Nanobody substitutions against a Tissierellales head-tail connector protein

The target was a head-tail connector protein from Tissierellales: MINLQETKEWLRVDYDEDDTQIQLLIDTAETYLRDSIDDFDIKLVNDKFKNKAKLVMLVLVTNWYDNREFTELNVDEKVRYTINSLIQQMKHGYYGDINE

The starting nanobody, numbered sequentially along the chain: QVQLVESGGGLVQAGGSLRLSCAASGRLSSRAIMGWFRQAPGKERDIVAAIGVGTGTTYYADSVKGRFTISRDNAKNTVYLQMNSLKPEDTAVYYCNARVFAYGGGIEWESWGQGTQVTVSS

Folding the sequences together gives this model.
Amino acid sequence: MINLQETKEWLRVDYDEDDTQIQLLIDTAETYLRDSIDDFDIKLVNDKFKNKAKLVMLVLVTNWYDNREFTELNVDEKVRYTINSLIQQMKHGYYGDINE
Amino acid sequence: QVQLVESGGGLVQAGGSLRLSCAASGRLSSRAIMGWFRQAPGKERDIVAAIGVGTGTTYYADSVKGRFTISRDNAKNTVYLQMNSLKPEDTAVYYCNARVFAYGGGIEWESWGQGTQVTVSS
Repeated sequence: MINLQETKEWLRVDYDEDDTQIQLLIDTAETYLRDSIDDFDIKLVNDKFKNKAKLVMLVLVTNWYDNREFTELNVDEKVRYTINSLIQQMKHGYYGDINE
Repeated sequence: QVQLVESGGGLVQAGGSLRLSCAASGRLSSRAIMGWFRQAPGKERDIVAAIGVGTGTTYYADSVKGRFTISRDNAKNTVYLQMNSLKPEDTAVYYCNARVFAYGGGIEWESWGQGTQVTVSS
């Protein structure tokens, strides 16, 4: 639920040289969520679900972008736990009456 | 470039029923979500119900769960909203919507109907 421009604003990137890489990370974050969460696309009509998905994608992209080199790779366990918690909420939380 | 044509709105007494129709012109991706939103005076446009074109999966907001039913006729490319047990709180302009989400979670394309007024008197 994020586009390149708003993602660059989140990352505080004001140059274009990484646009292709950032877009790849955006696409990867969406695929990760869509594969992890049943009924992802229809849940996006719910604003609470959409806002959580947007936040998770931004955090994932930030983590991957900031840690794209071995010498700069830092794993923040609090960030990892927060992402996992949000994904569990998106999997199991109530976002409206959904019938398959 | 999908165009949406709505029909079925009107005035009804509380406890009554209406059926809204939304015909789509043009090809709909199996990834498309069609649905109904509503906007009461002075309020933001809110989701009411949605259905996945390819999946048939339905979604209902809590305020209409058990009272409204969304369905789709694939052959006619038409979505229906059956509204039963109507309340004055259901009074709003109802908009048909069709959308496909892009890989990044944004909207790849979106189309809105013109809106149809539903008024529920007490």

All structures and binding outcomes here were computed predictions, and none was measured by experiment.

Changing Gly106 to Arg in the binder's CDR3 was predicted to be damaging. The glycine had made no consistent contact with the target, and with arginine the nanobody could not be placed reliably. The loop may have needed glycine's flexibility or small size, though the contacts did not show why. The starting design remained the parent.

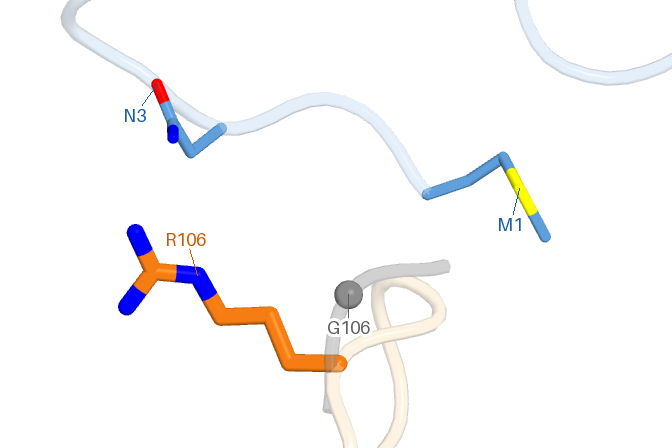
Binder Gly106 to Arg beside target Met1 and Asn3, with the old residue in gray, the new one in orange and the target's residues in blue. Each close-up shows one of several predicted models, with close polar atoms joined by dashes; the text goes by what most predictions agree on, which may be fewer bonds.

Thr58 to Leu, in CDR2, gave a predicted loss. In the parent, Thr58 formed a backbone-to-backbone hydrogen bond with target Asn99, whereas the leucine design had no dependable binding mode. Leucine carries the same backbone groups, so the smaller, polar threonine side chain may have helped hold them in position.

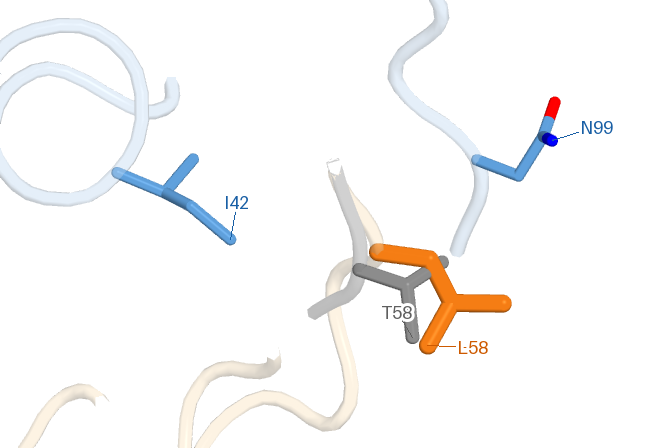
Binder Thr58 to Leu, with target Ile42 and Asn99.

The CDR3 substitution Ile107 to Thr was predicted to be advantageous, and this design became the parent. Neither residue was in steady contact with the target, but nearby binder Tyr103 now rested against target Glu30. The benefit was probably indirect, with a smaller, more polar side chain letting the loop settle differently.

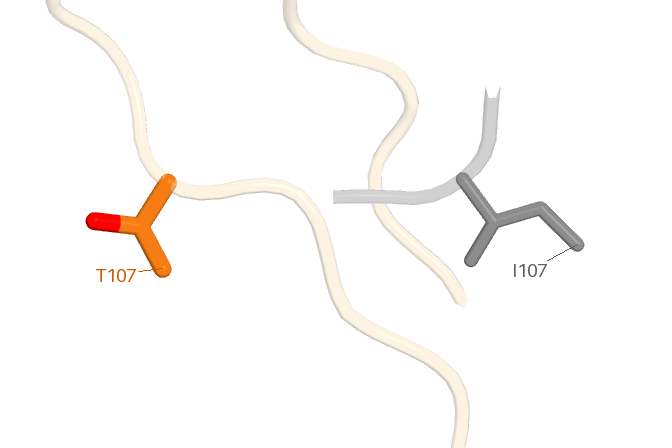
Binder Ile107 to Thr, with no target residue near enough to be drawn.

Replacing Thr57 with Pro in CDR2 was predicted to destabilize the complex greatly. Threonine had lain against target Ile42 and Glu100. Proline kept only Ile42, and binder Ala50 lost its own contact with that residue. The rigid ring may have distorted the backbone just ahead of its pairing with the target strand.

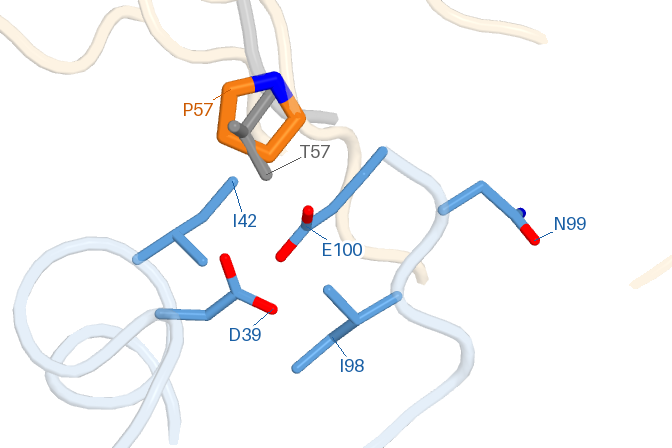
Binder Thr57 to Pro among target Asp39, Ile42, Ile98, Asn99 and Glu100.

In CDR1, Arg31 to Gln brought a large predicted loss. The arginine had sat close to target Arg34, so removing its positive charge might have been expected to relieve repulsion. Instead, the nanobody's position became uncertain, a result that the parent's contacts did not explain.

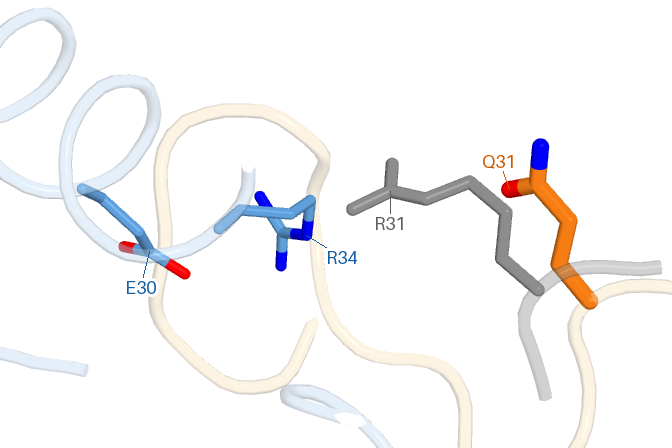
Binder Arg31 to Gln, with target Glu30 and Arg34.

Thr57 to Met was expected to reduce affinity. The longer side chain kept target Glu100 but exchanged Ile42 for Asp39. Binder Ala50 also came away from target Ile42, and binder Tyr103 moved from target Glu30 to Thr31. As with proline, poorer packing around the hydrophobic Ile42 was a plausible cause.

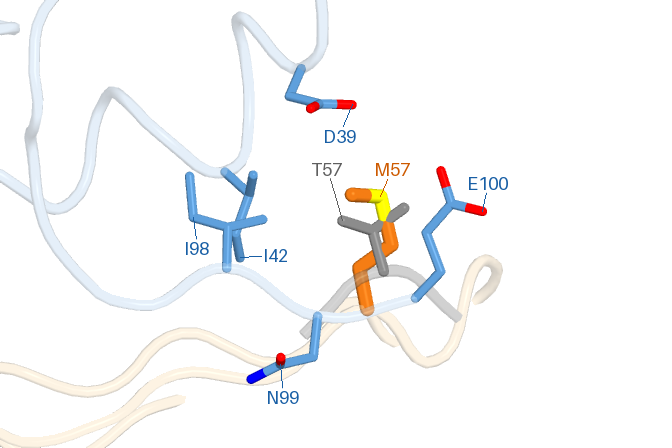
Binder Thr57 to Met among target Asp39, Ile42, Ile98, Asn99 and Glu100.

Ile33 to Arg, in CDR1, was predicted to be severely damaging. Isoleucine had fitted against Asp41 and Ile42 on a target helix, and the arginine design could not be positioned with confidence. Although arginine could in principle pair with the aspartate, its long, charged side chain probably suited this spot less than a compact nonpolar one.

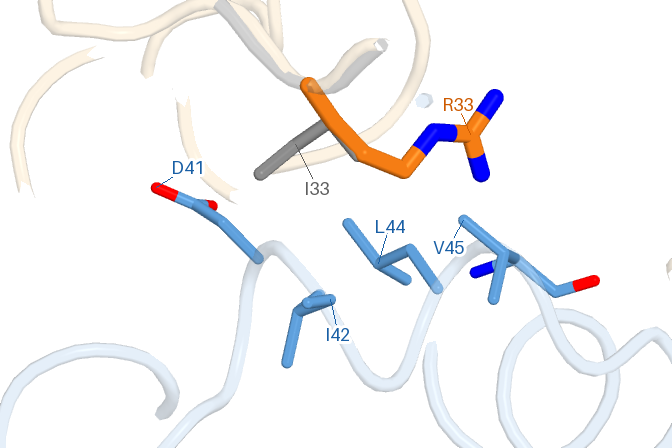
Binder Ile33 to Arg, overlaid beside target Asp41, Ile42, Leu44 and Val45.

A design combining Ile33 to Pro in CDR1 with Tyr59 to Ser in CDR2 was expected to reduce affinity sharply. No reliable arrangement of the complex emerged. Tyr59 had packed against target Ile42, Val45, Tyr95, Gly96 and Ile98 while hydrogen bonding to Asn46 and the Tyr95 backbone. Serine seemed too short to bridge helix and strand in that way, but proline may also have disturbed CDR1, and the effects could not be separated.

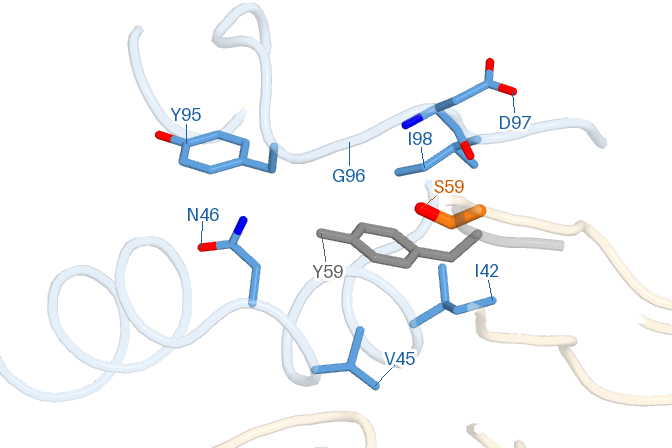
Binder Tyr59 to Ser, overlaid beside target Ile42, Val45, Asn46 and Tyr95 through Ile98.

A large predicted loss followed the substitution of Thr58 to Val. Valine retained the backbone hydrogen bond to target Asn99 and also packed against that residue, while binder Glu108 lost a hydrogen bond to the backbone of target Met1. Valine is nearly threonine's shape, with a methyl in place of the hydroxyl. Together with the leucine result, this suggested that the hydroxyl mattered, although no direct partner for it appeared on the target.

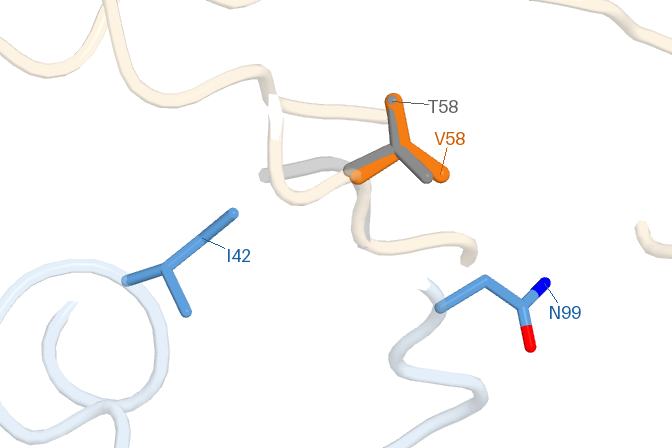
Binder Thr58 to Val, with target Ile42 and Asn99.

Tyr59 to Arg was predicted to be strongly destabilizing. The parent's tyrosine had been seated between the target helix bearing Ile42 and the strand bearing Tyr95, but with arginine the binding mode was unresolved. A flexible, charged side chain apparently could not replace a flat ring that combined nonpolar packing with hydrogen bonding.

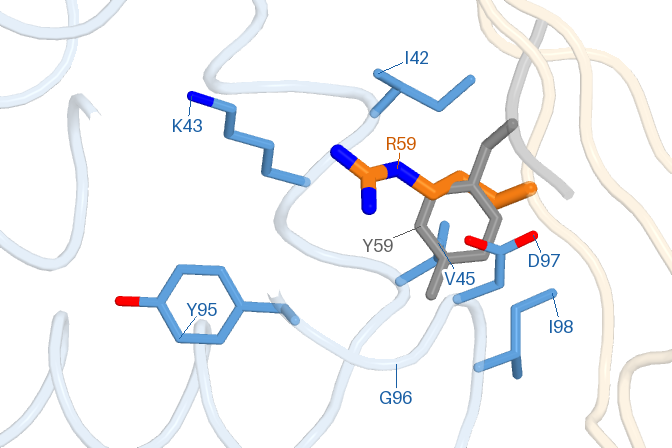
Binder Tyr59 to Arg among target Ile42, Lys43, Val45 and Tyr95 through Ile98.

Ala102 to Gly, in CDR3, produced a predicted gain and was carried forward with Thr107 in the new parent. Alanine had only grazed target Met1 and Glu30, and glycine made similarly faint contact with these and Arg34. Such small differences did not account for the gain, though glycine may have allowed a more comfortable turn in the loop.

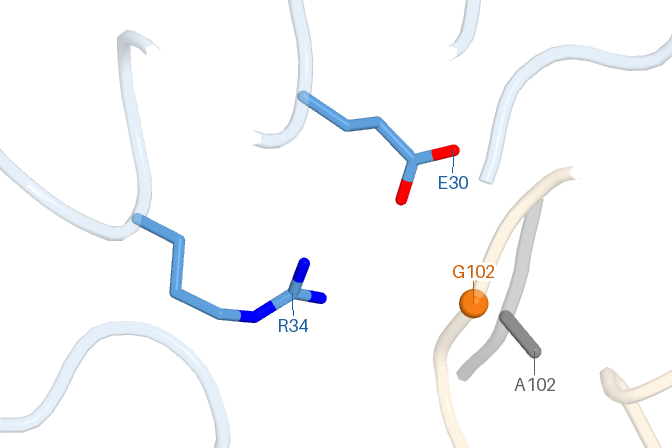
Binder Ala102 to Gly, with target Glu30 and Arg34.

Changing Thr57 to Asn was predicted to be highly damaging. Where threonine had met target Ile42 and Glu100, asparagine left no trustworthy interface to inspect. Polarity alone thus seemed insufficient. Proline, methionine and asparagine all lack threonine's branched shape, which may have supported both the extended CDR2 backbone and its fit against Ile42.

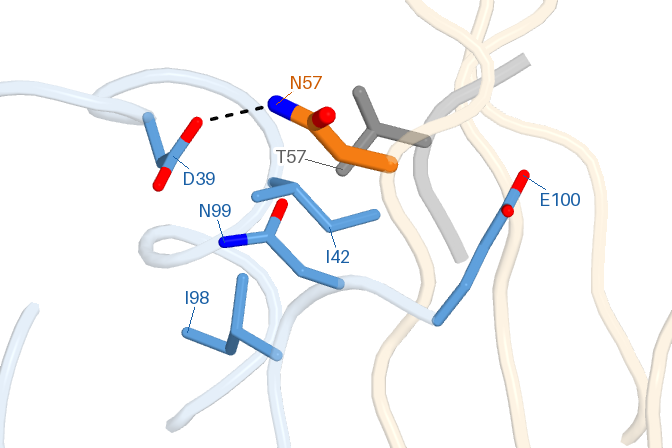
Binder Thr57 to Asn among target Asp39, Ile42, Ile98, Asn99 and Glu100.

In CDR3, Phe101 to Ser was predicted to be tolerated, with no clear gain, so the parent was kept. The phenyl ring had leaned on target Leu44, while serine merely brushed Glu30, Arg34, Asp41 and Leu44. The ring's packing therefore appeared to contribute little overall.

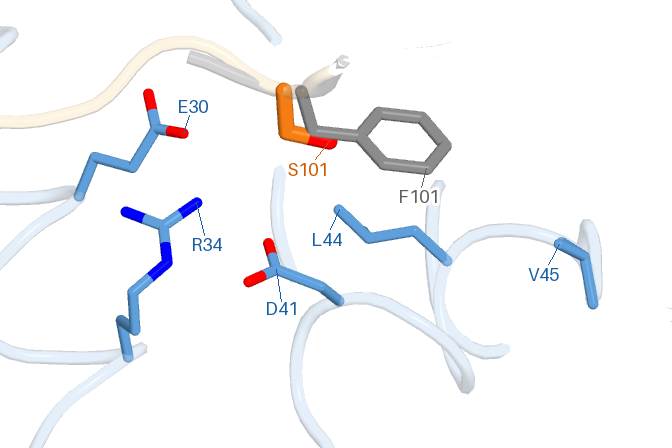
Binder Phe101 to Ser, with target Glu30, Arg34, Asp41, Leu44 and Val45.

Arg31 to Val in CDR1 and Ile51 to Val in CDR2 together gave a large predicted loss. The nanobody shifted on the target, Val31 had no lasting contact, and binder Ala50 separated from target Ile42. Position 51 touched Ile42 only lightly both before and after. The outcome echoed the earlier removal of binder Arg31, but could not be assigned to either substitution alone.

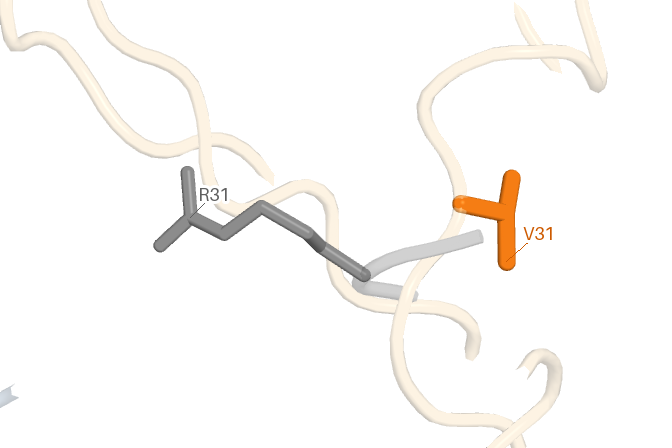
Binder Arg31 to Val, with no target residue near enough to be drawn.

Gly104 to Thr, in CDR3, left predicted affinity about the same and was not retained. Glycine's backbone hydrogen bond to target Asp27 gave way to threonine packing against that residue, and the backbone of binder Tyr103 gained a hydrogen bond to target Glu30. The lost and gained interactions may have roughly cancelled.

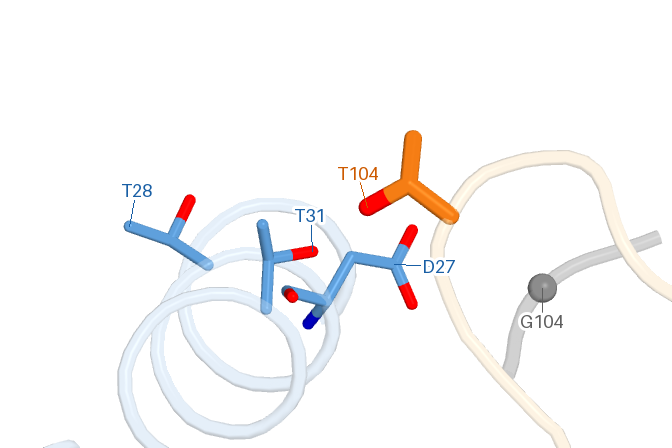
Binder Gly104 to Thr, overlaid beside target Asp27, Thr28 and Thr31.

The neighboring substitution, Tyr103 to Phe, was predicted to be neutral, and the parent stayed unchanged. In this parent, tyrosine only skimmed target Asp27, Glu30, Thr31 and Arg34. Without its hydroxyl, the ring nestled against target Met1, Ile2, Glu30, Phe40 and Met57, and its backbone hydrogen bonded to Glu30. Binder Phe101 also reached target Val45, and binder Gly104 paired its backbone with that of target Ile2. The mostly nonpolar surroundings suited phenylalanine chemically, yet the richer contacts brought no computed advantage.

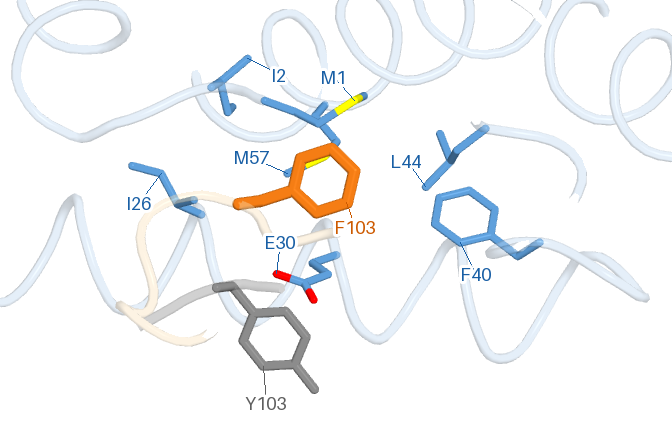
Binder Tyr103 to Phe among target Met1, Ile2, Ile26, Glu30, Phe40, Leu44 and Met57.

Two CDR2 substitutions, Gly56 to Ala and Tyr59 to Arg, were predicted to destabilize the complex severely. Glycine had been in marginal contact with target Asn99, and tyrosine had spanned the target helix and strand. The new design had no well-defined placement. Arginine at position 59 had already caused a large predicted loss alone, so it probably sufficed here, leaving alanine's effect unknown.

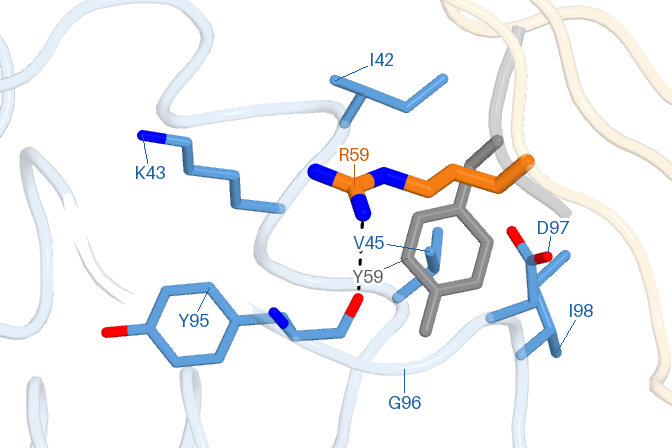
Binder Tyr59 to Arg, with target Ile42, Lys43, Val45 and Tyr95 through Ile98.

Ile33 to Val in CDR1, combined with Phe101 to Tyr in CDR3, was expected to enhance affinity, and both were kept. Ile33 had packed only against target Ile42 in the parent, whereas valine met both Asp41 and Ile42. Tyr101 preserved the contact with target Leu44, hydrogen bonded to Lys50, and bonded through its backbone to Arg34. The backbone of binder Gly102 also gained a hydrogen bond to target Glu30. Tyrosine's hydroxyl offered a polar partner that phenylalanine lacked, and the smaller valine may have allowed a closer fit, but neither substitution was tried alone.

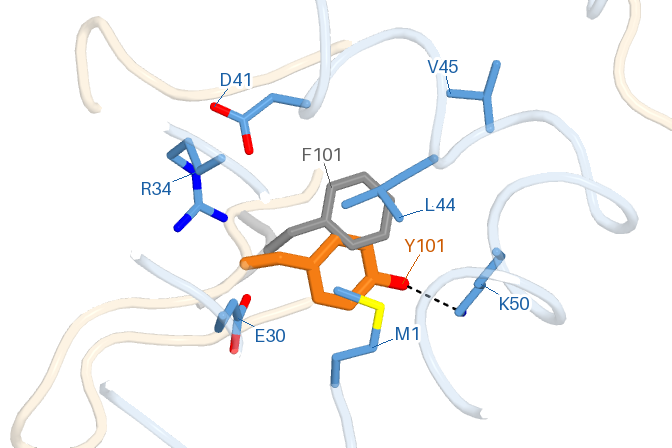
Binder Phe101 to Tyr, with target residues including Glu30, Arg34, Leu44 and Lys50.

That design was the best overall and a large predicted gain over the start, carrying Ile33 to Val, Phe101 to Tyr, Ala102 to Gly and Ile107 to Thr. Its interface was modelled with confidence.

The final sequence: QVQLVESGGGLVQAGGSLRLSCAASGRLSSRAVMGWFRQAPGKERDIVAAIGVGTGTTYYADSVKGRFTISRDNAKNTVYLQMNSLKPEDTAVYYCNARVYGYGGGTEWESWGQGTQVTVSS

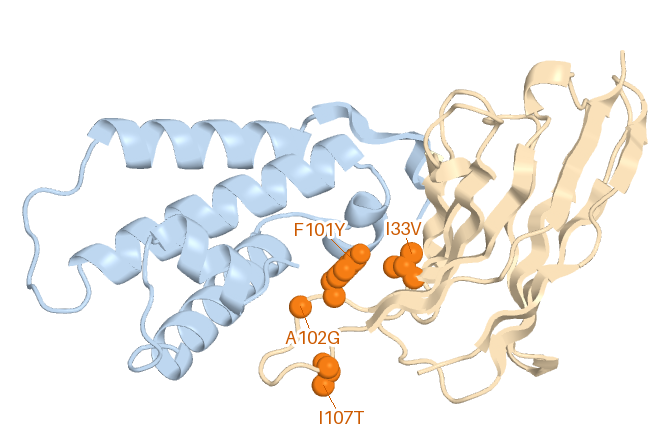
The whole final complex, with the target in pale blue, the binder in pale orange and the side chains that differ from the start as orange spheres.

The predictions favored a binder that covered target Ile42 and Val45 while pairing with the strand from Tyr94 to Asn99. Binder Tyr59 linked these surfaces with an aromatic ring and hydrogen bonds, and the nonpolar Val33, Ile47 and Ala50 packed along the helix. Threonine was preferred over every alternative tried at binder positions 57 and 58. The backbones of binder Thr58 and Tyr60 paired with target Asn99 and Asp97, and framework Asp62 and Lys65, never varied, met target Tyr94 and Asp97.

In CDR3, the predictions favored glycine at 102 and 106 and threonine at 107, perhaps for loop shape, and tyrosine at 101 when accompanied by Val33. Positions 101, 103 and 104 tolerated change, but added contacts there did not ensure a predicted gain. The predictions argued against arginine at binder positions 33, 59 and 106, and against replacing binder Arg31, despite its closeness to a like charge on the target.